# Reading a nanobody interface with ribosomal protein uS10

Our target was the bacterial small ribosomal subunit protein uS10: MSSKDIRIRLKSFDHALLDRTTFEIVRLAKSAGAKIKGAISLPRRIQRFTFNKSPHVNKKSREQFEIRTHKRLVIITNPTPQTIEVLTKITLAPGVDVQIN

Our starting nanobody, numbered sequentially along the chain, was: EVQLVESGGGLVQPGGSLTLSCAASGFTSPIGLMAWYRQAPGKKRELVAGIVRVDAAAYMDSVKGRFTISRDNAKNSVYLQMNSLRAEDTAVYYCAALPVGPDRYLYWGQGTLVTVSS

Co-folded model of the target and the binder:
Amino acid sequence: MSSKDIRIRLKSFDHALLDRTTFEIVRLAKSAGAKIKGAISLPRRIQRFTFNKSPHVNKKSREQFEIRTHKRLVIITNPTPQTIEVLTKITLAPGVDVQIN
Amino acid sequence: EVQLVESGGGLVQPGGSLTLSCAASGFTSPIGLMAWYRQAPGKKRELVAGIVRVDAAAYMDSVKGRFTISRDNAKNSVYLQMNSLRAEDTAVYYCAALPVGPDRYLYWGQGTLVTVSS
């Protein structure tokens, strides 16, 4: 892996929001002259939870819920000062977690 | 409480060197991007250099080859080595930091004055 690349990892419970946010970051970075390696879809994370509906009843009454975390990776090669400016100024919608490494 | 504290500014002759330091404290998440900005009198604040990792940095064209940004993650600190200083480098220099995580708030220091004058 190139040590000069900037990696942007995006996560959200809302895949449509995630895709819009990812597209916006790629668009702004390209307009700032950055070279981009894709918006790469990473394996989603699924967490499942089980609880009893009635805690005082011996009958098996259970519900299962799941939380799905969708993930995307954007790699910026040869970052420019304009790219840094874009990254510091992007205001993203609530519900998208962005990590820049 | 999150704080960024710059130091190392001062008066220097043209051709001289200074090292700026910025110590970050109070962050509960890793700092993903650190940067130096400067603002000369009557001008807009401008990015001087930014760094994500030790070898992932970018510089404005006018300082390339003269300034070096570096960071020490163990100390949560960022540095700017300024060599071959010119009168046009005179400005207040500000440290900026962007933590990782869902709340992407850009934090600023108070600034340190660099004056390059004969």
């Amino acid at each position: 892996m190139s040590s000069k690349d900037i990696r942007i990892r995006l996560k959200s419970f809302d895949h449509a929001l995630l895709d819009r946010t990812t597209f916006e970051i790629v668009r702004l970075a390209k307009s700032a002259g950055a070279k981009i390696k894709g918006a790469i879809s990473l394996p989603r994370r699924i967490q499942r939870f089980t609880f009893n509906k009635s805690p005082h009843v011996n009958k098996k009454s259970r519900e299962q819920f799941e939380i799905r975390t969708h993930k995307r990776l954007v790699i910026i090669t040869n970052p420019t000062p304009q790219t840094i400016e874009v990254l510091t100024k992007i205001t993203l919608a609530p519900g998208v977690d962005v990590q820049i490494n | 409480e999150v704080q960024l504290v710059e130091s190392g500014g001062g008066l220097v002759q043209p051709g001289g060197s200074l090292t700026l330091s910025c110590a970050a404290s109070g962050f509960t998440s890793p700092i993903g991007l650190m940067a130096w900005y400067r603002q000369a009198p009557g001008k807009k604040r401008e990015l001087v250099a930014g760094i994500v990792r030790v070898d992932a940095a970018a510089y404005m064209d006018s300082v390339k080859g003269r300034f070096t940004i570096s960071r020490d993650n163990a100390k949560n600190s960022v540095y700017l080595q300024m060599n071959s200083l010119r009168a046009e480098d005179t400005a207040v220099y500000y440290c900026a930091a962007l933590p990782v995580g869902p709340d992407r708030y850009l934090y600023w220091g108070q600034g340190t004055l660099v004056t390059v004058s004969s």

Every effect you will meet came from scoring a predicted interface, so neither structures nor outcomes were measured.

## In and around CDR2

We began with Ala56Tyr in the binder's CDR2, and this mutant ranked far worse than the start. The alanine had rested against target Lys4, whereas the tyrosine version could not be placed reliably. A spot that suited a methyl group may have had no room for an aromatic ring.

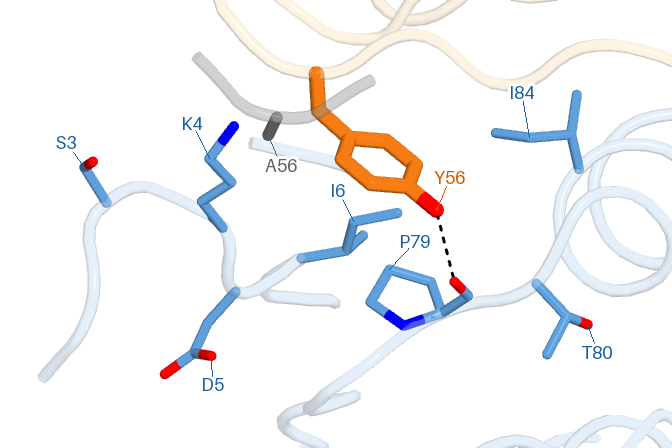
Ala56Tyr near target Lys4, Asp5 and Ile6, with the old side chain in gray, the new one in orange and target residues in blue. Here and below, any dashes link polar atoms that lie close in one sampled model; some don't hold up in repeat predictions, and the text doesn't count them.

Gly50Ala + Arg104Asp, spanning CDR2 and CDR3, scored far below the start. Binder Gly50 had grazed target Ile84, and Arg104 had lain against target Leu92 and Val98. Aspartate would be a short, charged partner for those hydrophobic residues, but with paired substitutions and an uncertain structure, we could not assign the blame.

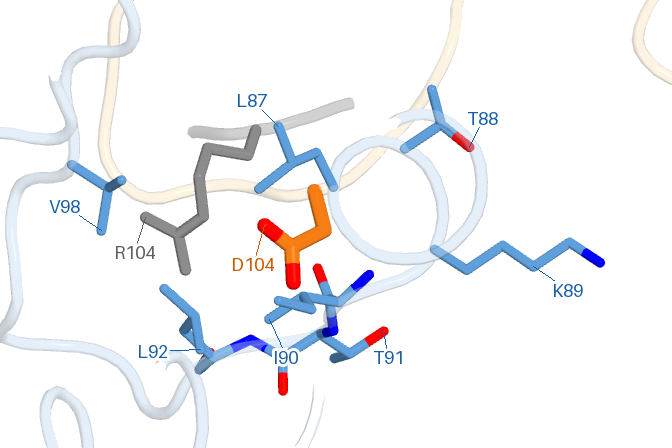
Arg104Asp, laid onto the earlier pose, near target Ile90, Leu92 and Val98.

Gly50Met + Arg53Tyr, both in CDR2, made a poorer predicted binder. Arg53 had hydrogen-bonded to the target backbone at Ser3, Asp5 and Asn101. Tyrosine has fewer donors to offer, and methionine added bulk near target Ile84. Either could have mattered, though the mutant's contacts were unresolved.

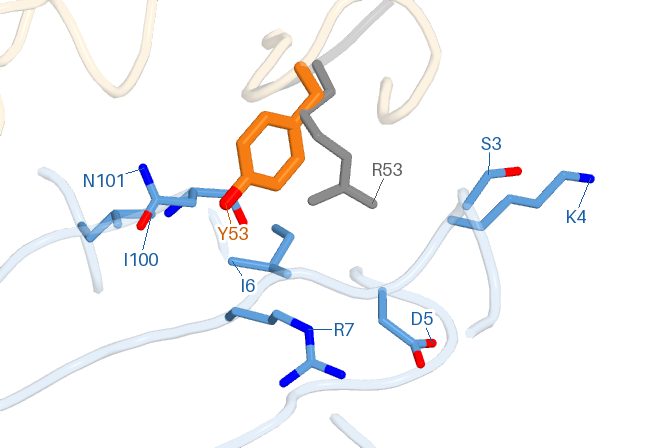
Arg53Tyr, overlaid on the earlier pose, with target Ser3, Asp5 and Asn101.

What about position 50 alone? Gly50Asn was expected to reduce affinity sharply, and it gave no dependable model of the complex. Glycine had sat close to target Ile84 with no side chain at all, so my inference was that space there was tight.

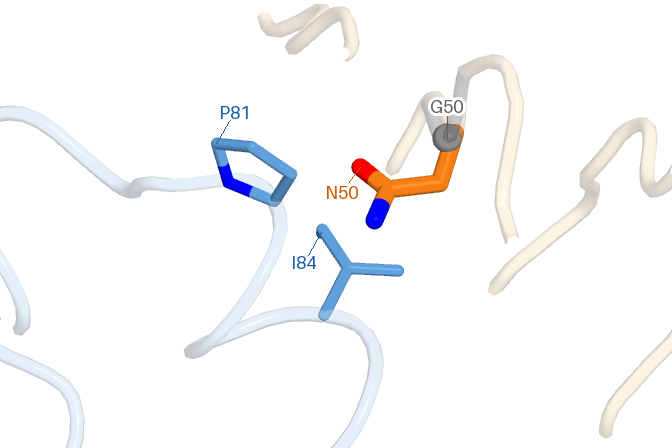
Gly50Asn, placed on the earlier pose, beside target Pro81 and Ile84.

Further along CDR2, Asp55Asn ranked about level with the start. The aspartate had touched and hydrogen-bonded to target Ser3, while the neutral asparagine only brushed target Lys4. Binder Arg53 also lost its bonds to the target backbone at Asp5 and Asn101. Those polar contacts apparently counted for little, and the start remained the working design.

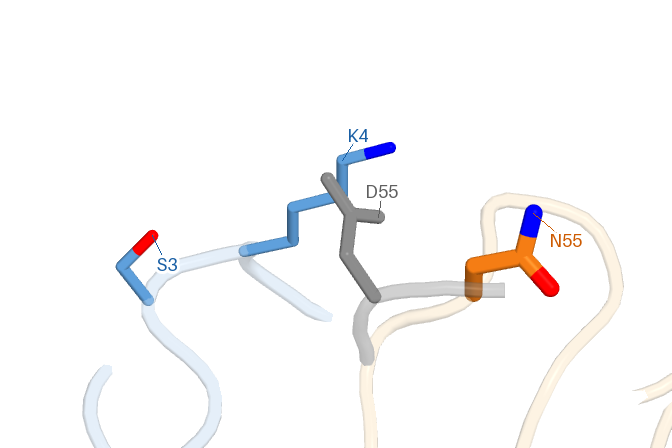
Asp55Asn with target Ser3 and Lys4.

Val52Arg, in the same loop, was far inferior by the score. Valine had nestled among target Ile6, Ile100 and Asn101. The mutant had no trustworthy placement, but you can imagine how poorly a long, charged side chain might fit that largely hydrophobic niche.

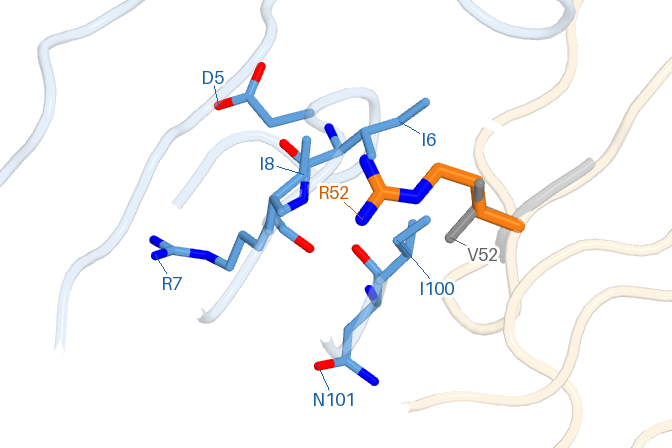
Val52Arg, superimposed on the earlier pose, among target Ile6, Ile100 and Asn101.

## Across the target's helix and strands

Tyr59Phe + Leu106Phe ranked worse than the working design. Binder Tyr59, in CDR2, had only skimmed target Pro81, while Leu106, in CDR3, had leaned on Thr88 of the target's helix. One substitution removed a hydroxyl and the other introduced a rigid ring. The predicted arrangement was too uncertain to separate their effects.

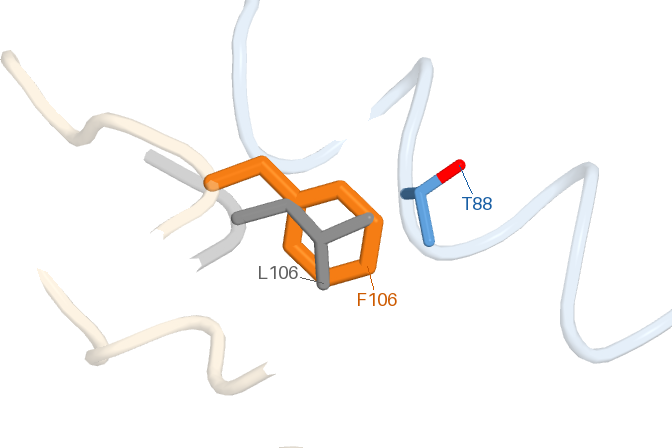
Leu106Phe beside target Thr88.

With Arg53Tyr + Leu98Ile we had a much poorer predicted binder, again without a settled structure. The arginine that had bonded to the target backbone was gone. In CDR3, Leu98 had made light contact with target Leu87, Thr88 and Ile100, and isoleucine moved the branch point closer to the main chain. That may have disturbed the loop, but neither substitution was tested alone.

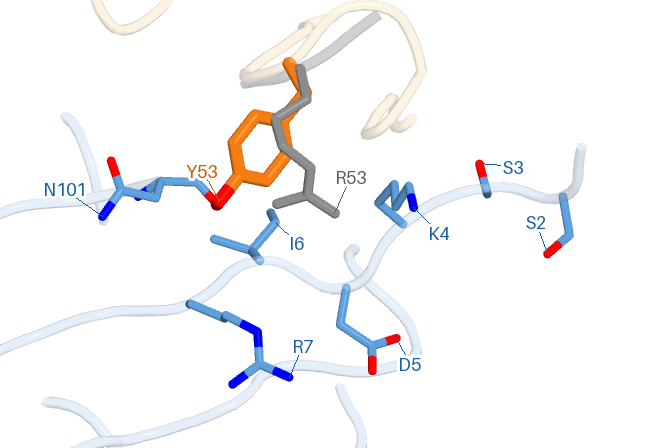
Arg53Tyr near target Ser3, Asp5 and Asn101.

Val52Asn + Tyr59Phe scored far below the working design and left the binding geometry in doubt. My suspicion fell on the polar amide replacing valine next to target Ile6 and Ile100, since burying an amide without hydrogen-bond partners is costly. Still, the substitution near target Pro81 could have contributed.

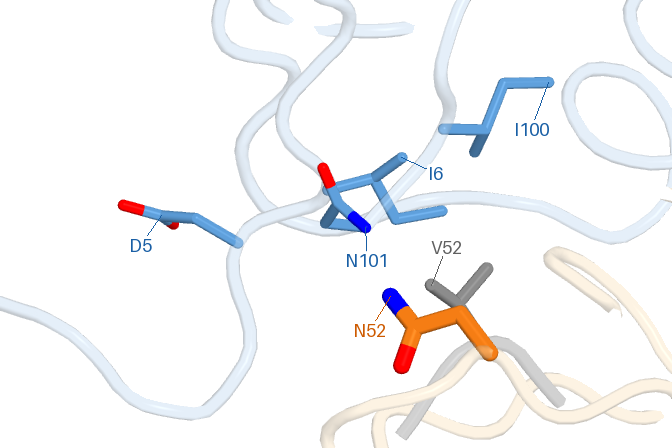
Val52Asn, laid onto the earlier pose, with target Ile6, Ile100 and Asn101.

The single substitution Leu106Trp was expected to reduce affinity greatly. We could not tell where the indole would sit, but it was plausibly too large for leucine's place against target Thr88. That reading also fitted the earlier mutant carrying phenylalanine here.

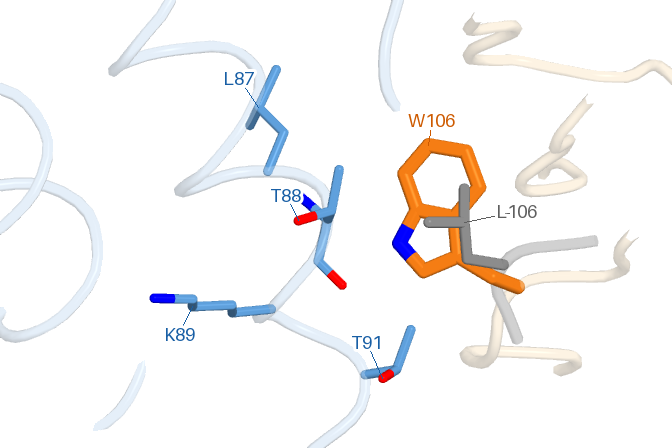
Leu106Trp alongside target Leu87, Thr88 and Lys89.

## The CDR2 turn and neighbouring CDR1

Val54Gly, in CDR2, ranked better and became the working design. Valine had made no steady target contact, and glycine only brushed target Lys4 and Asn101, so the interesting changes lay elsewhere. Binder Ala56 gained contact with target Asp5 and Ile6, and Arg104 gained a hydrogen bond to the backbone of target Ile90. Meanwhile, binder Arg53 let go of target Asp5 and Asn101. Glycine allows backbone angles that valine resists, and it may have let the loop settle differently.

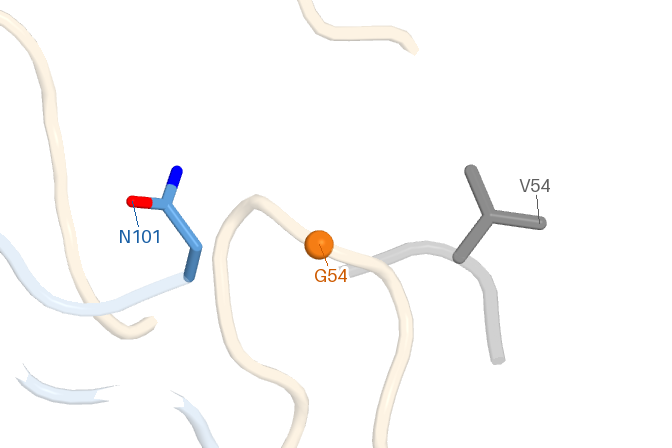
Val54Gly near target Asn101, with the old binder laid onto the new pose.

On that background, Val52Leu was far inferior by the score, and no reliable complex emerged. Notice that leucine kept the hydrophobic character and added just one carbon, with different branching. The niche formed by target Ile6, Ile100 and Asn101 therefore seemed to select for size and shape as well as chemistry.

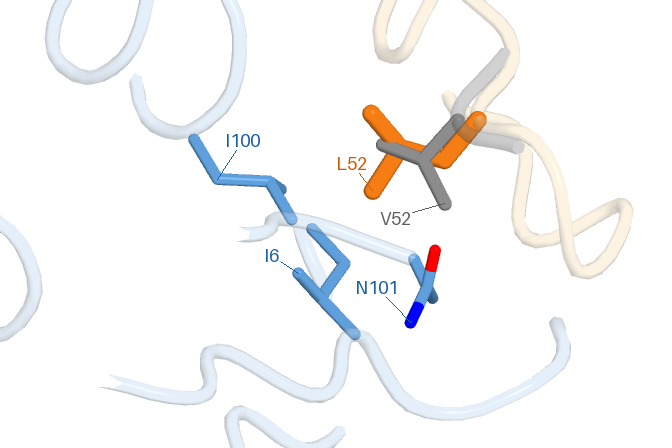
Val52Leu among target Ile6, Ile100 and Asn101.

Gly32Phe + Tyr59Arg ranked far worse than the working design. In CDR1, glycine had grazed target Ile100, and phenylalanine now pressed against target Ile8. Position 59 still only skimmed target Pro81. Binder Arg53 gained contact with target Ile100, as did binder Val100 with target Val98. However, binder Val52 lost target Ile100 and Asn101, and Ala56 lost target Asp5. The new contacts may have come at the price of unseating CDR2, though we could not pin that on either substitution.

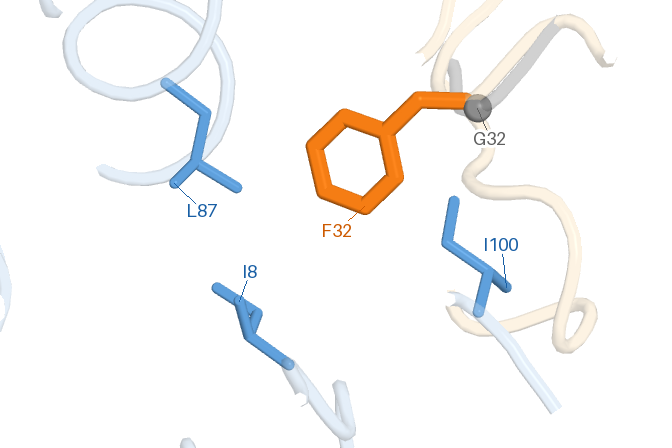
Gly32Phe with target Ile8, Leu87 and Ile100.

## CDR3 and the flanks of CDR2

Tyr59Val + Arg104Tyr was expected to enhance affinity, and both substitutions joined the working design. Arg104 had been hydrogen-bonding to the target backbone at Leu87 and Ile90. Tyrosine kept a bond to Leu87 and lay against target Ile90, Leu92, Val98 and Ile100. A ring tipped with a hydroxyl seemed well suited to a hydrophobic patch with a backbone partner nearby. Val59 remained marginal to target Pro81, so the contacts pointed toward position 104, although no mutant isolated it.

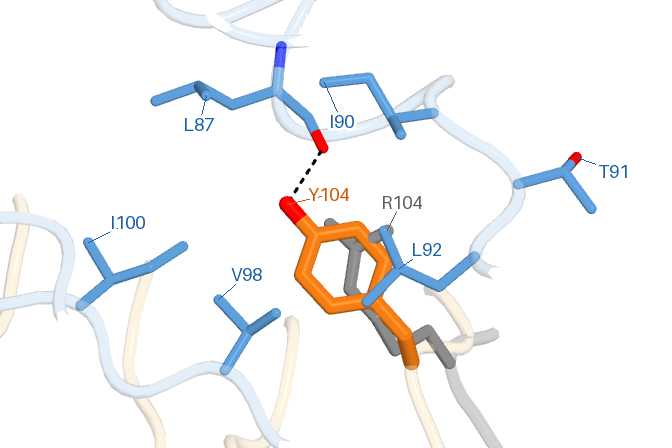
Arg104Tyr among target Leu87, Ile90, Leu92, Val98 and Ile100.

Back in CDR2, Gly50Arg scored far below this new working design. Glycine's light touch on target Ile84 gave way to a complex that could not be modelled with confidence. Every mutant with a side chain here had fared worse, consistent with crowding against the target's helix.

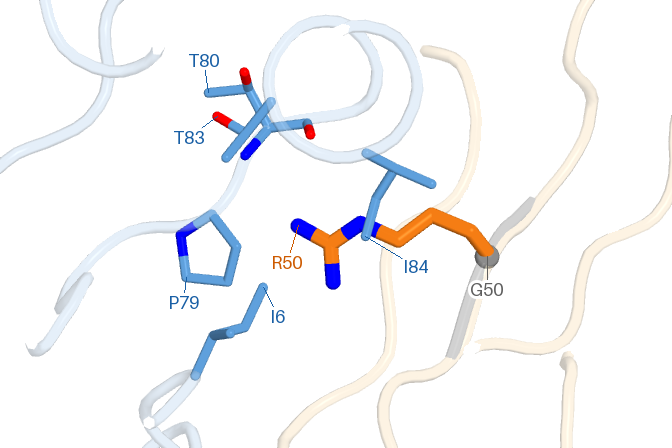
Gly50Arg, overlaid on the earlier pose, near target Ile6, Thr80 and Ile84.

Val100Asp, in CDR3, gave a better predicted binder and was carried forward. Like valine, aspartate lay against target Gln99, but it added a hydrogen bond to the backbone of target Ile100. A carboxylate can accept a bond from a strand's exposed amide, which valine's side chain cannot, and that probably explained the gain.

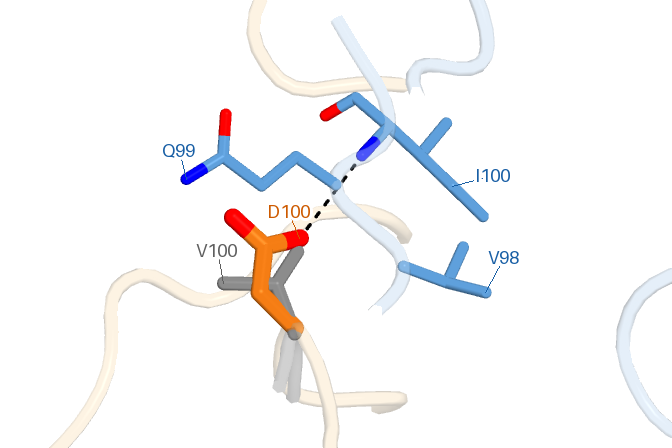
Val100Asp beside target Val98, Gln99 and Ile100.

## The interface as a whole

The best design carried Val54Gly + Tyr59Val + Val100Asp + Arg104Tyr, ranked far better than the start and had a confidently predicted interface. Its sequence was: EVQLVESGGGLVQPGGSLTLSCAASGFTSPIGLMAWYRQAPGKKRELVAGIVRGDAAAVMDSVKGRFTISRDNAKNSVYLQMNSLRAEDTAVYYCAALPDGPDYYLYWGQGTLVTVSS

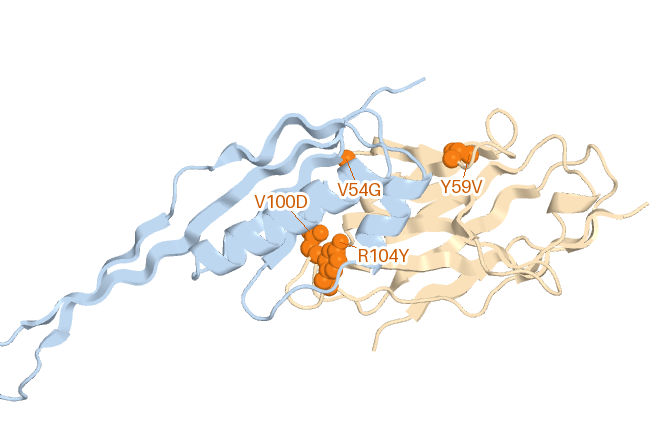
The final complex, with the target in pale blue, the binder in pale orange and side chains that differ from the start as orange spheres.

So what did this target want? The predictions favored hydrophobic contact, supported by hydrogen bonds to its backbone. Binder Leu33, Leu47, Ala58 and Leu106 covered the target's helical face around Pro81, Ile84, Leu87 and Thr88. In CDR3, the favored design placed tyrosine at 104 against the hydrophobic patch and a short acceptor at 100 along the strand, while binder Gly101 bonded backbone to backbone with target Val98.

In CDR2, the predictions favored compact residues: glycine at 50 and 54, valine at 52 and alanine at 56. Position 55 tolerated asparagine, although the retained aspartate ultimately formed a salt bridge with target Lys4. What they argued against was a side chain at 50, a longer or polar replacement at 52, and large aromatic rings at 56 or 106.